A tyrosine on a helix marks the binding site studied here on TusB, a sulfurtransferase complex subunit from Halobacteria. Valines and an isoleucine follow it along the helix, with acidic residues nearby. A 92-residue minibinder faces this surface with its β-strands and a loop.

Target sequence: MLYLIDEPMADIGLRTAAGDPEAVVVLLQDGVYLTPEIDADLYAVEKDVAVRGVDLPTEIESVSYDAVVELIVENEVKNFA

Starting binder: SLSGSIRRKYENKKDKKGNEVLAVFNVELDPDLTAKDVVAYVKENVPGIPDSVLKEIEKELEELMKRGASHVLVVIKRDKKGNYSGQVIRLQ

Predicted structure:
Amino acid sequence: MLYLIDEPMADIGLRTAAGDPEAVVVLLQDGVYLTPEIDADLYAVEKDVAVRGVDLPTEIESVSYDAVVELIVENEVKNFA
Amino acid sequence: SLSGSIRRKYENKKDKKGNEVLAVFNVELDPDLTAKDVVAYVKENVPGIPDSVLKEIEKELEELMKRGASHVLVVIKRDKKGNYSGQVIRLQ
């Protein structure tokens, strides 16, 4: 399942993703400030990271909007953005 | 101008649940673009999409635009039973 997560709904979004052994998480907007401590594939939108000056941890990969679209096409999406 | 929308059409593309992916619209929302303009474009580019799904998309877009959204994706899928769905995802 693909989880799209912004900061306002991050608590619920990340708890939901933590229960999914196949979770893929994309952090958007202010969600890029988060460092989730869950066992999932973690991505952050590169434009949001750059605008905010965030130093991503090594376990979170920066992705373009085009890469996000490909994730949306491949997966069922739960939107917490 | 054309600063509003980029359409991607998919053929034989399915998500992991087996839903057919019909289109993704990547829409930058400028002050001159309305939710009705976006929905009209979706209708022209997704044959057979029900008006009820278009109305749901329009409502979601209007709510996001009121909250200052400037960039959205509109994702159109069709399940195994032929039911259409539209999901509006705020990017900015």

All structures and effects on binding here are a prediction model's estimates, and none is measured. Each candidate changes binder residues in the parent sequence, the best design so far.

## Candidate 1: R8L, K13R, I89V

Binder R8 forms salt bridges with target D66 and E70, K13 rests on target V73, and I89 packs against target L4 and I72. Does predicted binding get better or worse with R8L, K13R and I89V?

Result: Worse, most likely. R13 gains salt bridges to target E70 and E74, but L8 makes no lasting contact and the shorter V89 loses I72. The losses may outweigh the new charge pairs.

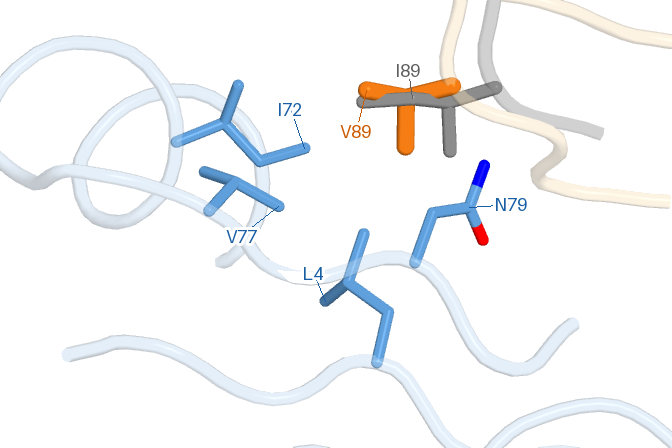
I89V near target L4 and I72, with the old side chain gray, the new one orange and target residues blue. Throughout, dashed lines are the polar contacts of just the one model drawn; the description keeps to bonds found in a majority of the models.

## Candidate 2: K13L, D15V, K77F

Binder K13 touches target V73, D15 touches target N75, and K77 hydrogen-bonds to the backbone of target I72 and N75. Is the K13L, D15V, K77F variant predicted to bind more tightly than the parent sequence?

Result: No, far less tightly. The model cannot place it reliably. Phenylalanine's ring cannot donate those hydrogen bonds, a plausible cause, though the loop changes may contribute.

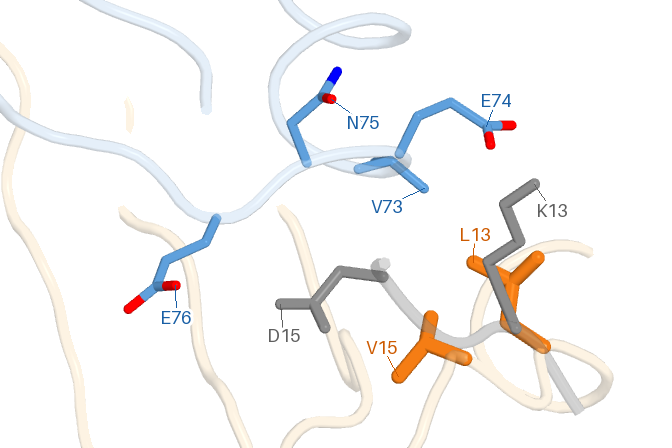
D15V and K13L, laid onto the earlier pose, near target V73 and N75.

## Candidate 3: K77R

Binder K77, on strand 3, reaches the backbone of target I72 and N75, where the helix ends. Would you expect K77R to be affinity-enhancing, affinity-reducing or neutral?

Result: Affinity-enhancing, by prediction, and it becomes the parent sequence. R77 keeps the same partners. Helix ends expose backbone carbonyls, and arginine's broad, charged tip probably serves them better than lysine's single amine.

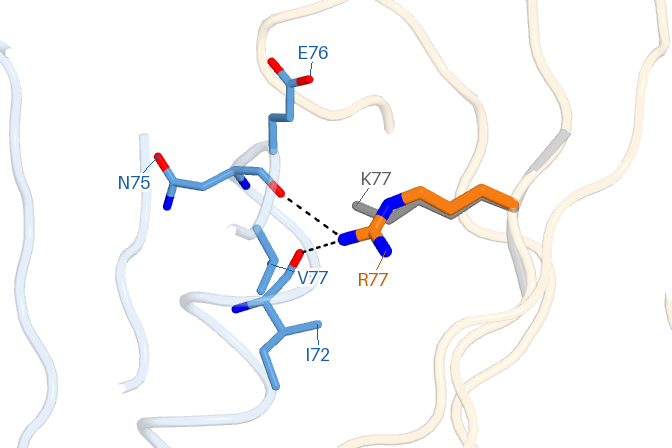
K77R beside target I72 and N75.

## Candidate 4: D15H, L91W

Binder D15 touches target N75, and L91, on strand 4, lies against target Y65. If D15H and L91W were the only differences, would predicted binding stay the same?

Result: No, it would fall sharply. H15 has no stable partner. W91 touches target Y65 and V68, but binder V24, H71 and I89 lose their hold on target V69, Y65 and I72 respectively. The large ring may push its neighbours off the helix.

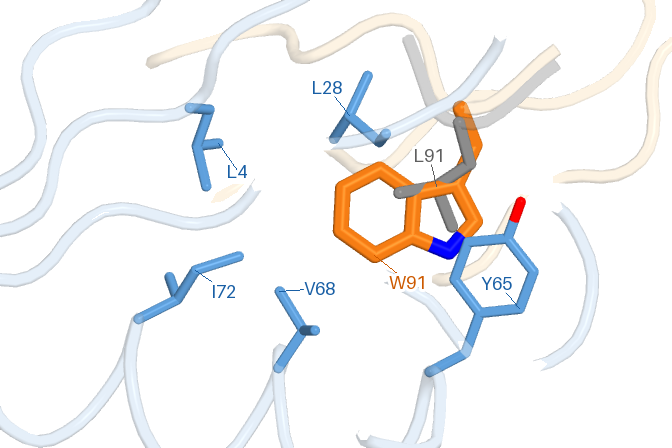
L91W near target Y65, V68 and I72.

## Candidate 5: R8K, K17R, L91R

In this parent sequence binder R8 has no lasting contact, K17 pairs with target E76, and L91 packs against target Y65. Do R8K, K17R and L91R make modelled binding better or worse?

Result: Much worse, most likely. K8 stays unengaged and R17 keeps the salt bridge. R91 still touches Y65 and adds a backbone hydrogen bond to target Q29, but other binder packing on Y65 and V69 disappears. A long, charged side chain may fit poorly here.

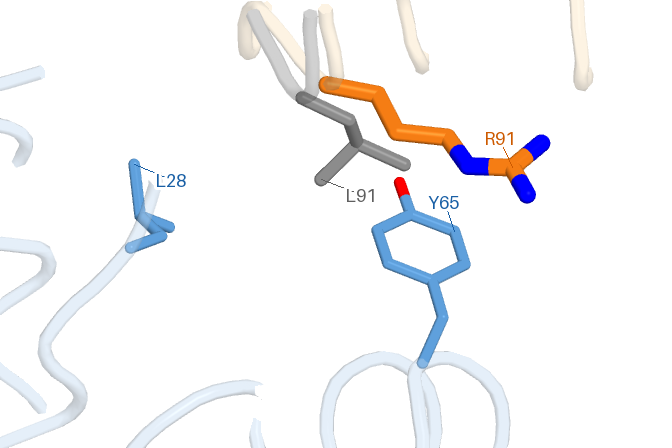
L91R near target L28 and Y65.

## Candidate 6: K16Y, L91R

Binder K16 hydrogen-bonds to target N75, while L91 covers target Y65. With K16Y and L91R, is binding expected to be tighter than in the parent sequence?

Result: No, much weaker. No dependable pose emerges. L91R recurs from the previous candidate, which makes it a suspect, but it is never tested alone.

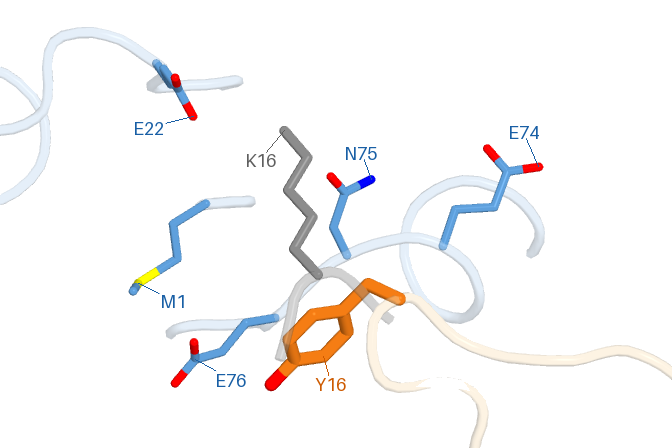
K16Y near target E74, N75 and E76.

## Candidate 7: V21Y, I89V

Binder V21, on strand 2, sits on target V73, and I89 spans target L4 and I72. Is the V21Y, I89V variant predicted to enhance affinity, reduce it or leave it alone?

Result: Strongly affinity-reducing in the model. Y21 keeps V73 and hydrogen-bonds to the backbone of target I72 and N75, where it may compete with binder R77. V89 again loses I72, suggesting that isoleucine's extra carbon supplies useful reach.

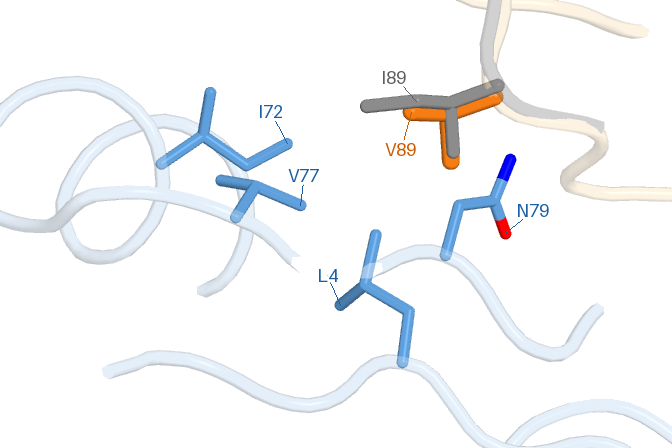
I89V near target L4, I72 and V77.

## Candidate 8: L73V, L91I

Binder L73 packs against target V69, and L91 against target Y65. Would computed binding remain the same with just L73V and L91I?

Result: No, it would drop a long way. I91 keeps Y65, but V73 only grazes V69, and neighbouring binder residues lose target V69 and I72. New contacts with target Q29 and V77 do not compensate. Side chains that branch close to the backbone may fill this space less well than leucine.

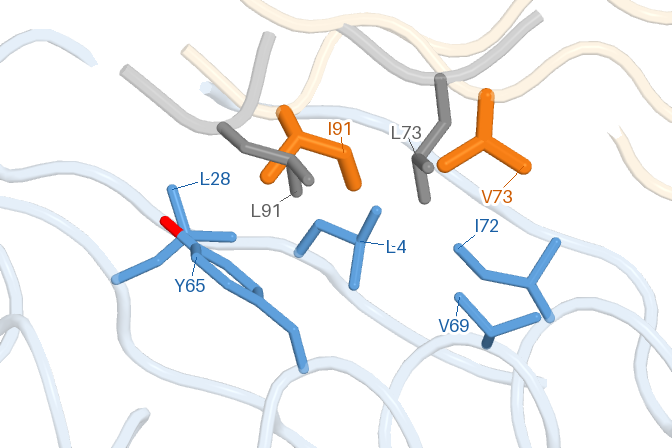
L91I and L73V facing target Y65, V69 and I72.

## Candidate 9: D15A, K16E

Binder loop residues D15 and K16 both touch target N75, with K16 also making a hydrogen bond. Does predicted binding improve or worsen with D15A and K16E?

Result: It most likely improves, and both changes enter the parent sequence. Neither new residue keeps a steady hold on the target, so the contacts do not explain the gain. The loop's grip on N75 seems dispensable.

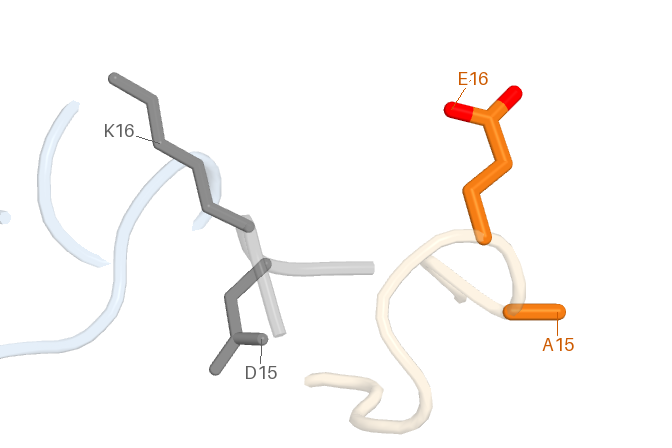
K16E and D15A, with the old binder laid onto the new pose and no target residue close enough to draw.

## Candidate 10: R77G, Q87G

Binder R77 bonds to the backbone of target I72 and N75, and Q87 lies against target V77. Does the model have the R77G, Q87G variant binding more tightly than the parent sequence?

Result: No, far less tightly. Both positions lose their contacts. Glycine has no side chain to offer and may also loosen the strands.

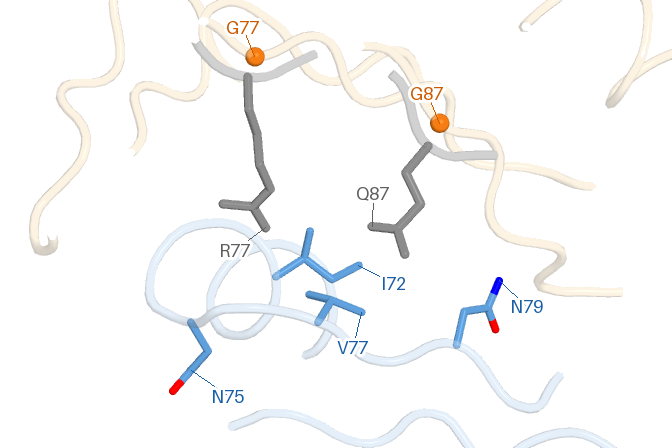
R77G and Q87G near target I72, N75 and V77.

## Candidate 11: V75F, Q87A, Q92L

Binder V75 packs against target I72, Q87 against target V77, and Q92 hydrogen-bonds to target D48 and Y65. Are V75F, Q87A and Q92L together expected to be affinity-enhancing, affinity-reducing or neutral?

Result: Heavily affinity-reducing, by prediction, with no trustworthy pose. Crowding by phenylalanine, lost reach with alanine and leucine's nonpolar tip could each contribute.

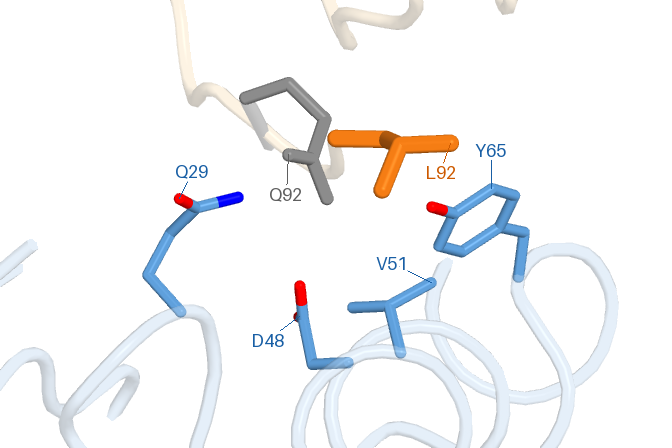
Q92L near target Q29, D48 and Y65.

## Candidate 12: H71E, G86A, V88I

Binder H71 rests on target Y65, G86 has no regular partner, and the backbone of V88 hydrogen-bonds to target N79. If only H71E, G86A and V88I differed, would predicted binding be unchanged?

Result: No, it would increase, and all three join the parent sequence. E71 forms a salt bridge with target K47, I88 keeps the backbone bond, and A86 remains uninvolved. Binder Q87 gains a hydrogen bond to the backbone of target V77. The charge pair and a steadier strand 4 may both help, but their shares cannot be separated.

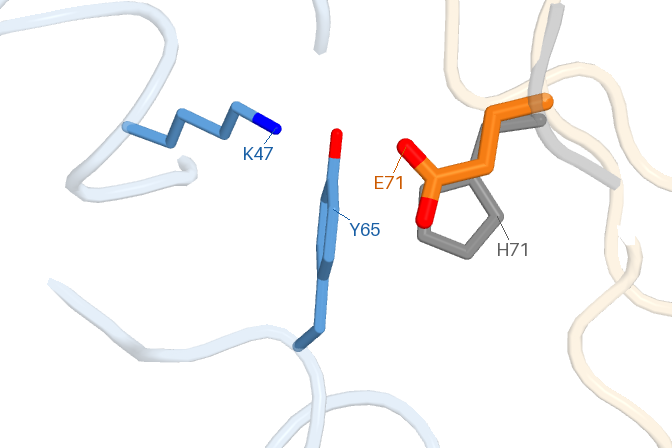
H71E near target K47 and Y65.

## Candidate 13: N19G, R77L

Binder N19 brushes target E76, while R77 holds the backbone of target I72 and N75. Is modelled binding better or worse with N19G and R77L?

Result: Far worse, most likely. G19 loses its contact, and L77 packs against I72 without hydrogen bonds. The pose shifts, and binder Q87 and Q92 lose their bonds to target V77 and D48. Nonpolar packing seems a poor substitute at this helix end.

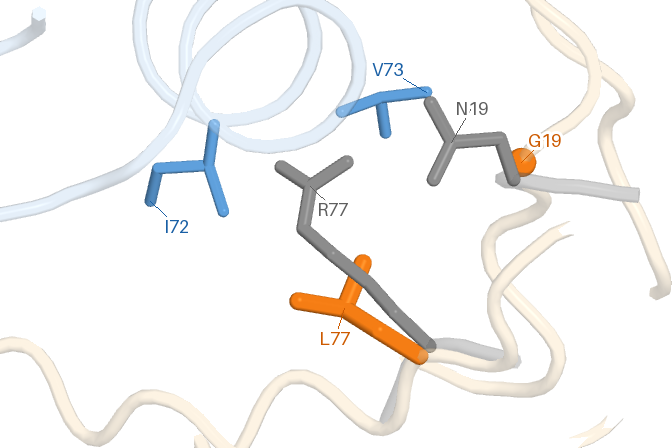
R77L and N19G near target I72 and V73, with the old binder laid onto the new pose.

## Candidate 14: R77S

Binder R77 again starts out bonded to the backbone of target I72 and N75. Is R77S predicted to bind more tightly than the parent sequence?

Result: No, much less tightly. S77 makes no lasting contact, and binder Q87 loses its bond to target V77. Serine can donate a hydrogen bond but is short and uncharged. Together with phenylalanine, glycine and leucine, it suggests that this position needs a long, positive donor.

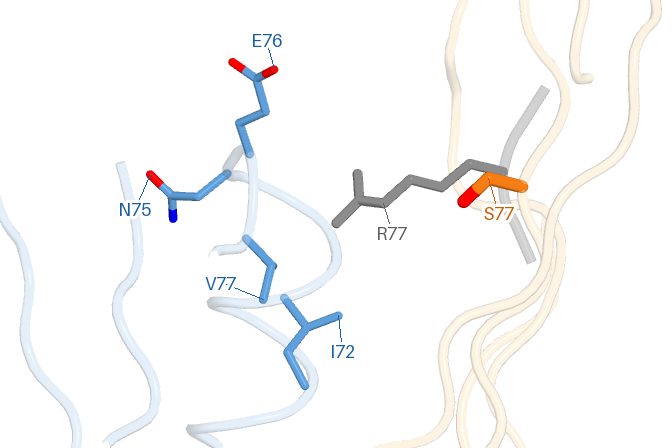
R77S near target I72, N75 and V77.

## Candidate 15: Q92N

Q92, the binder's last residue, hydrogen-bonds to target D48 and Y65. Would you class the predicted effect of Q92N as affinity-enhancing, affinity-reducing or neutral?

Result: Strongly affinity-reducing, as computed. N92 loses both partners and merely skims target Q29, while binder L73 comes off target V69. Asparagine carries the same amide on a chain one carbon shorter, so reach appears to matter as well as polarity.

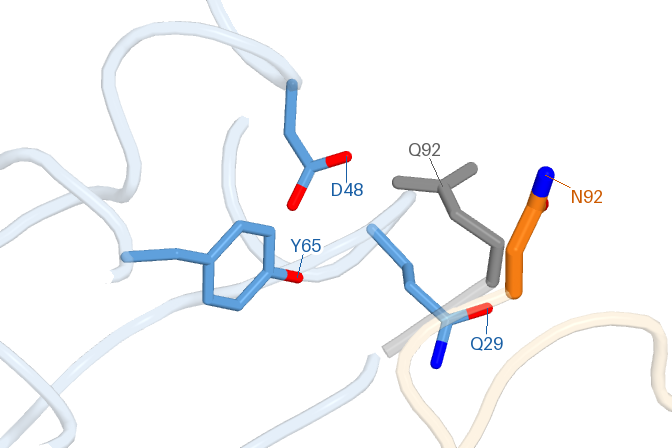
Q92N near target Q29, D48 and Y65.

## Candidate 16: Y10F, V24L, V75L

Binder Y10, V24 and V75 pack against target V73, V69 and I72 respectively. With Y10F, V24L and V75L as the only differences, would modelled binding hold steady?

Result: No, it would decrease greatly. Each new residue keeps its partner, yet binder K9 and E71 lose their salt bridges to target D66 and K47, and binder L73 loses V69. The larger leucines may prop the sheet away from the helix.

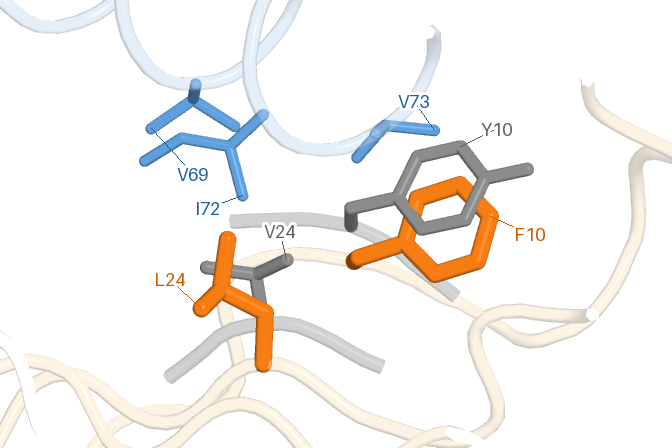
V24L and Y10F facing target V69, I72 and V73.

## Candidate 17: Y10N, Q87D

Binder Y10 covers target V73, and Q87 packs against target V77 while bonding to its backbone. Do Y10N and Q87D move predicted binding up or down?

Result: Far down, most likely. Neither replacement stays in contact. Asparagine lacks the ring's nonpolar surface, and aspartate is shorter than glutamine and has no amide to donate a hydrogen bond. Either loss could matter.

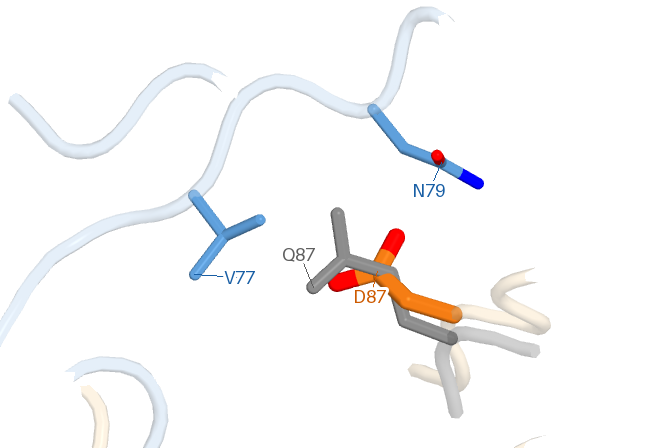
Q87D near target V77 and N79.

## Candidate 18: K9F, V21I, Q92M

Binder K9 pairs with target D66 and lies on V69, V21 touches target V73, and Q92 bonds to target D48 and Y65. Is the K9F, V21I, Q92M variant expected to bind more tightly than the parent sequence?

Result: No, far more weakly. Its placement is too uncertain to read contacts from. Phenylalanine lacks lysine's charge and methionine lacks glutamine's amide, so lost polar links are a plausible cause.

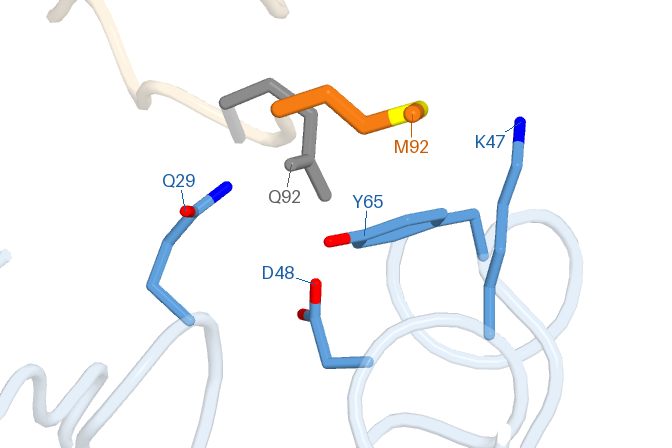
Q92M near target K47, D48 and Y65.

## Candidate 19: V74I

Binder V74, on strand 3, has no regular contact with the target. Is V74I predicted to be affinity-enhancing, affinity-reducing or neutral?

Result: About neutral in the model, and the parent sequence stays. I74 also makes no lasting contact. Strand side chains alternate faces, so this one probably points away from the target.

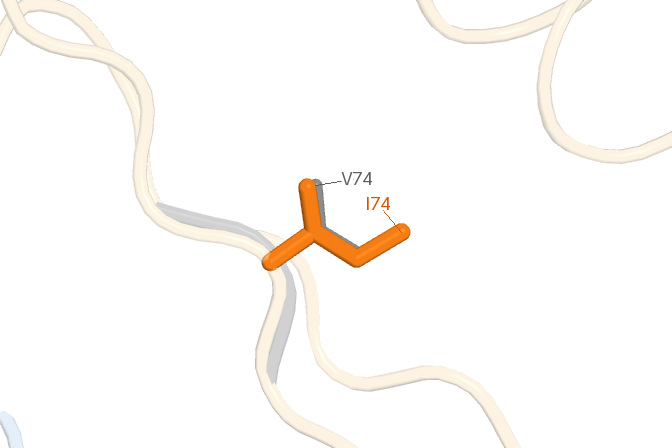
V74I, with no target residue close enough to draw.

## What the target asks for

The best design is candidate 12, carrying D15A, K16E, H71E, K77R, G86A and V88I. It is predicted to bind far better than the starting binder, with a confidently modelled interface.

Final binder: SLSGSIRRKYENKKAEKGNEVLAVFNVELDPDLTAKDVVAYVKENVPGIPDSVLKEIEKELEELMKRGASEVLVVIRRDKKGNYSAQIIRLQ

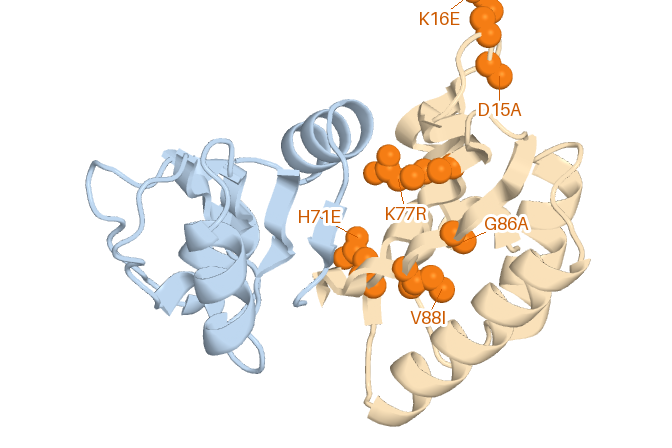
The final complex, with the target pale blue, the binder pale orange and side chains that differ from the start as orange spheres.

The predictions favor a closely fitted nonpolar centre. Binder Y10 and V21 cover target V73, V24 and L73 meet target V69, V75 and I89 meet target I72, and L91 lies on target Y65. Candidates that enlarge, shorten or reshape these side chains all fare worse, although each carries other changes too.

Around that centre, they favor polar side chains with enough reach. The clearest cases are arginine at binder 77, for the backbone of target I72 and N75, and glutamine at binder 92, for target D48 and Y65. Binder Q87 and the backbone of I88 hold the target strand at V77 and N79, while binder K9 and E71 complement target D66 and K47.

The model argues against making these polar links shorter or nonpolar, and against accepting a new contact that costs the packing beside it. Contacts from binder loop positions 15 and 16 appear optional.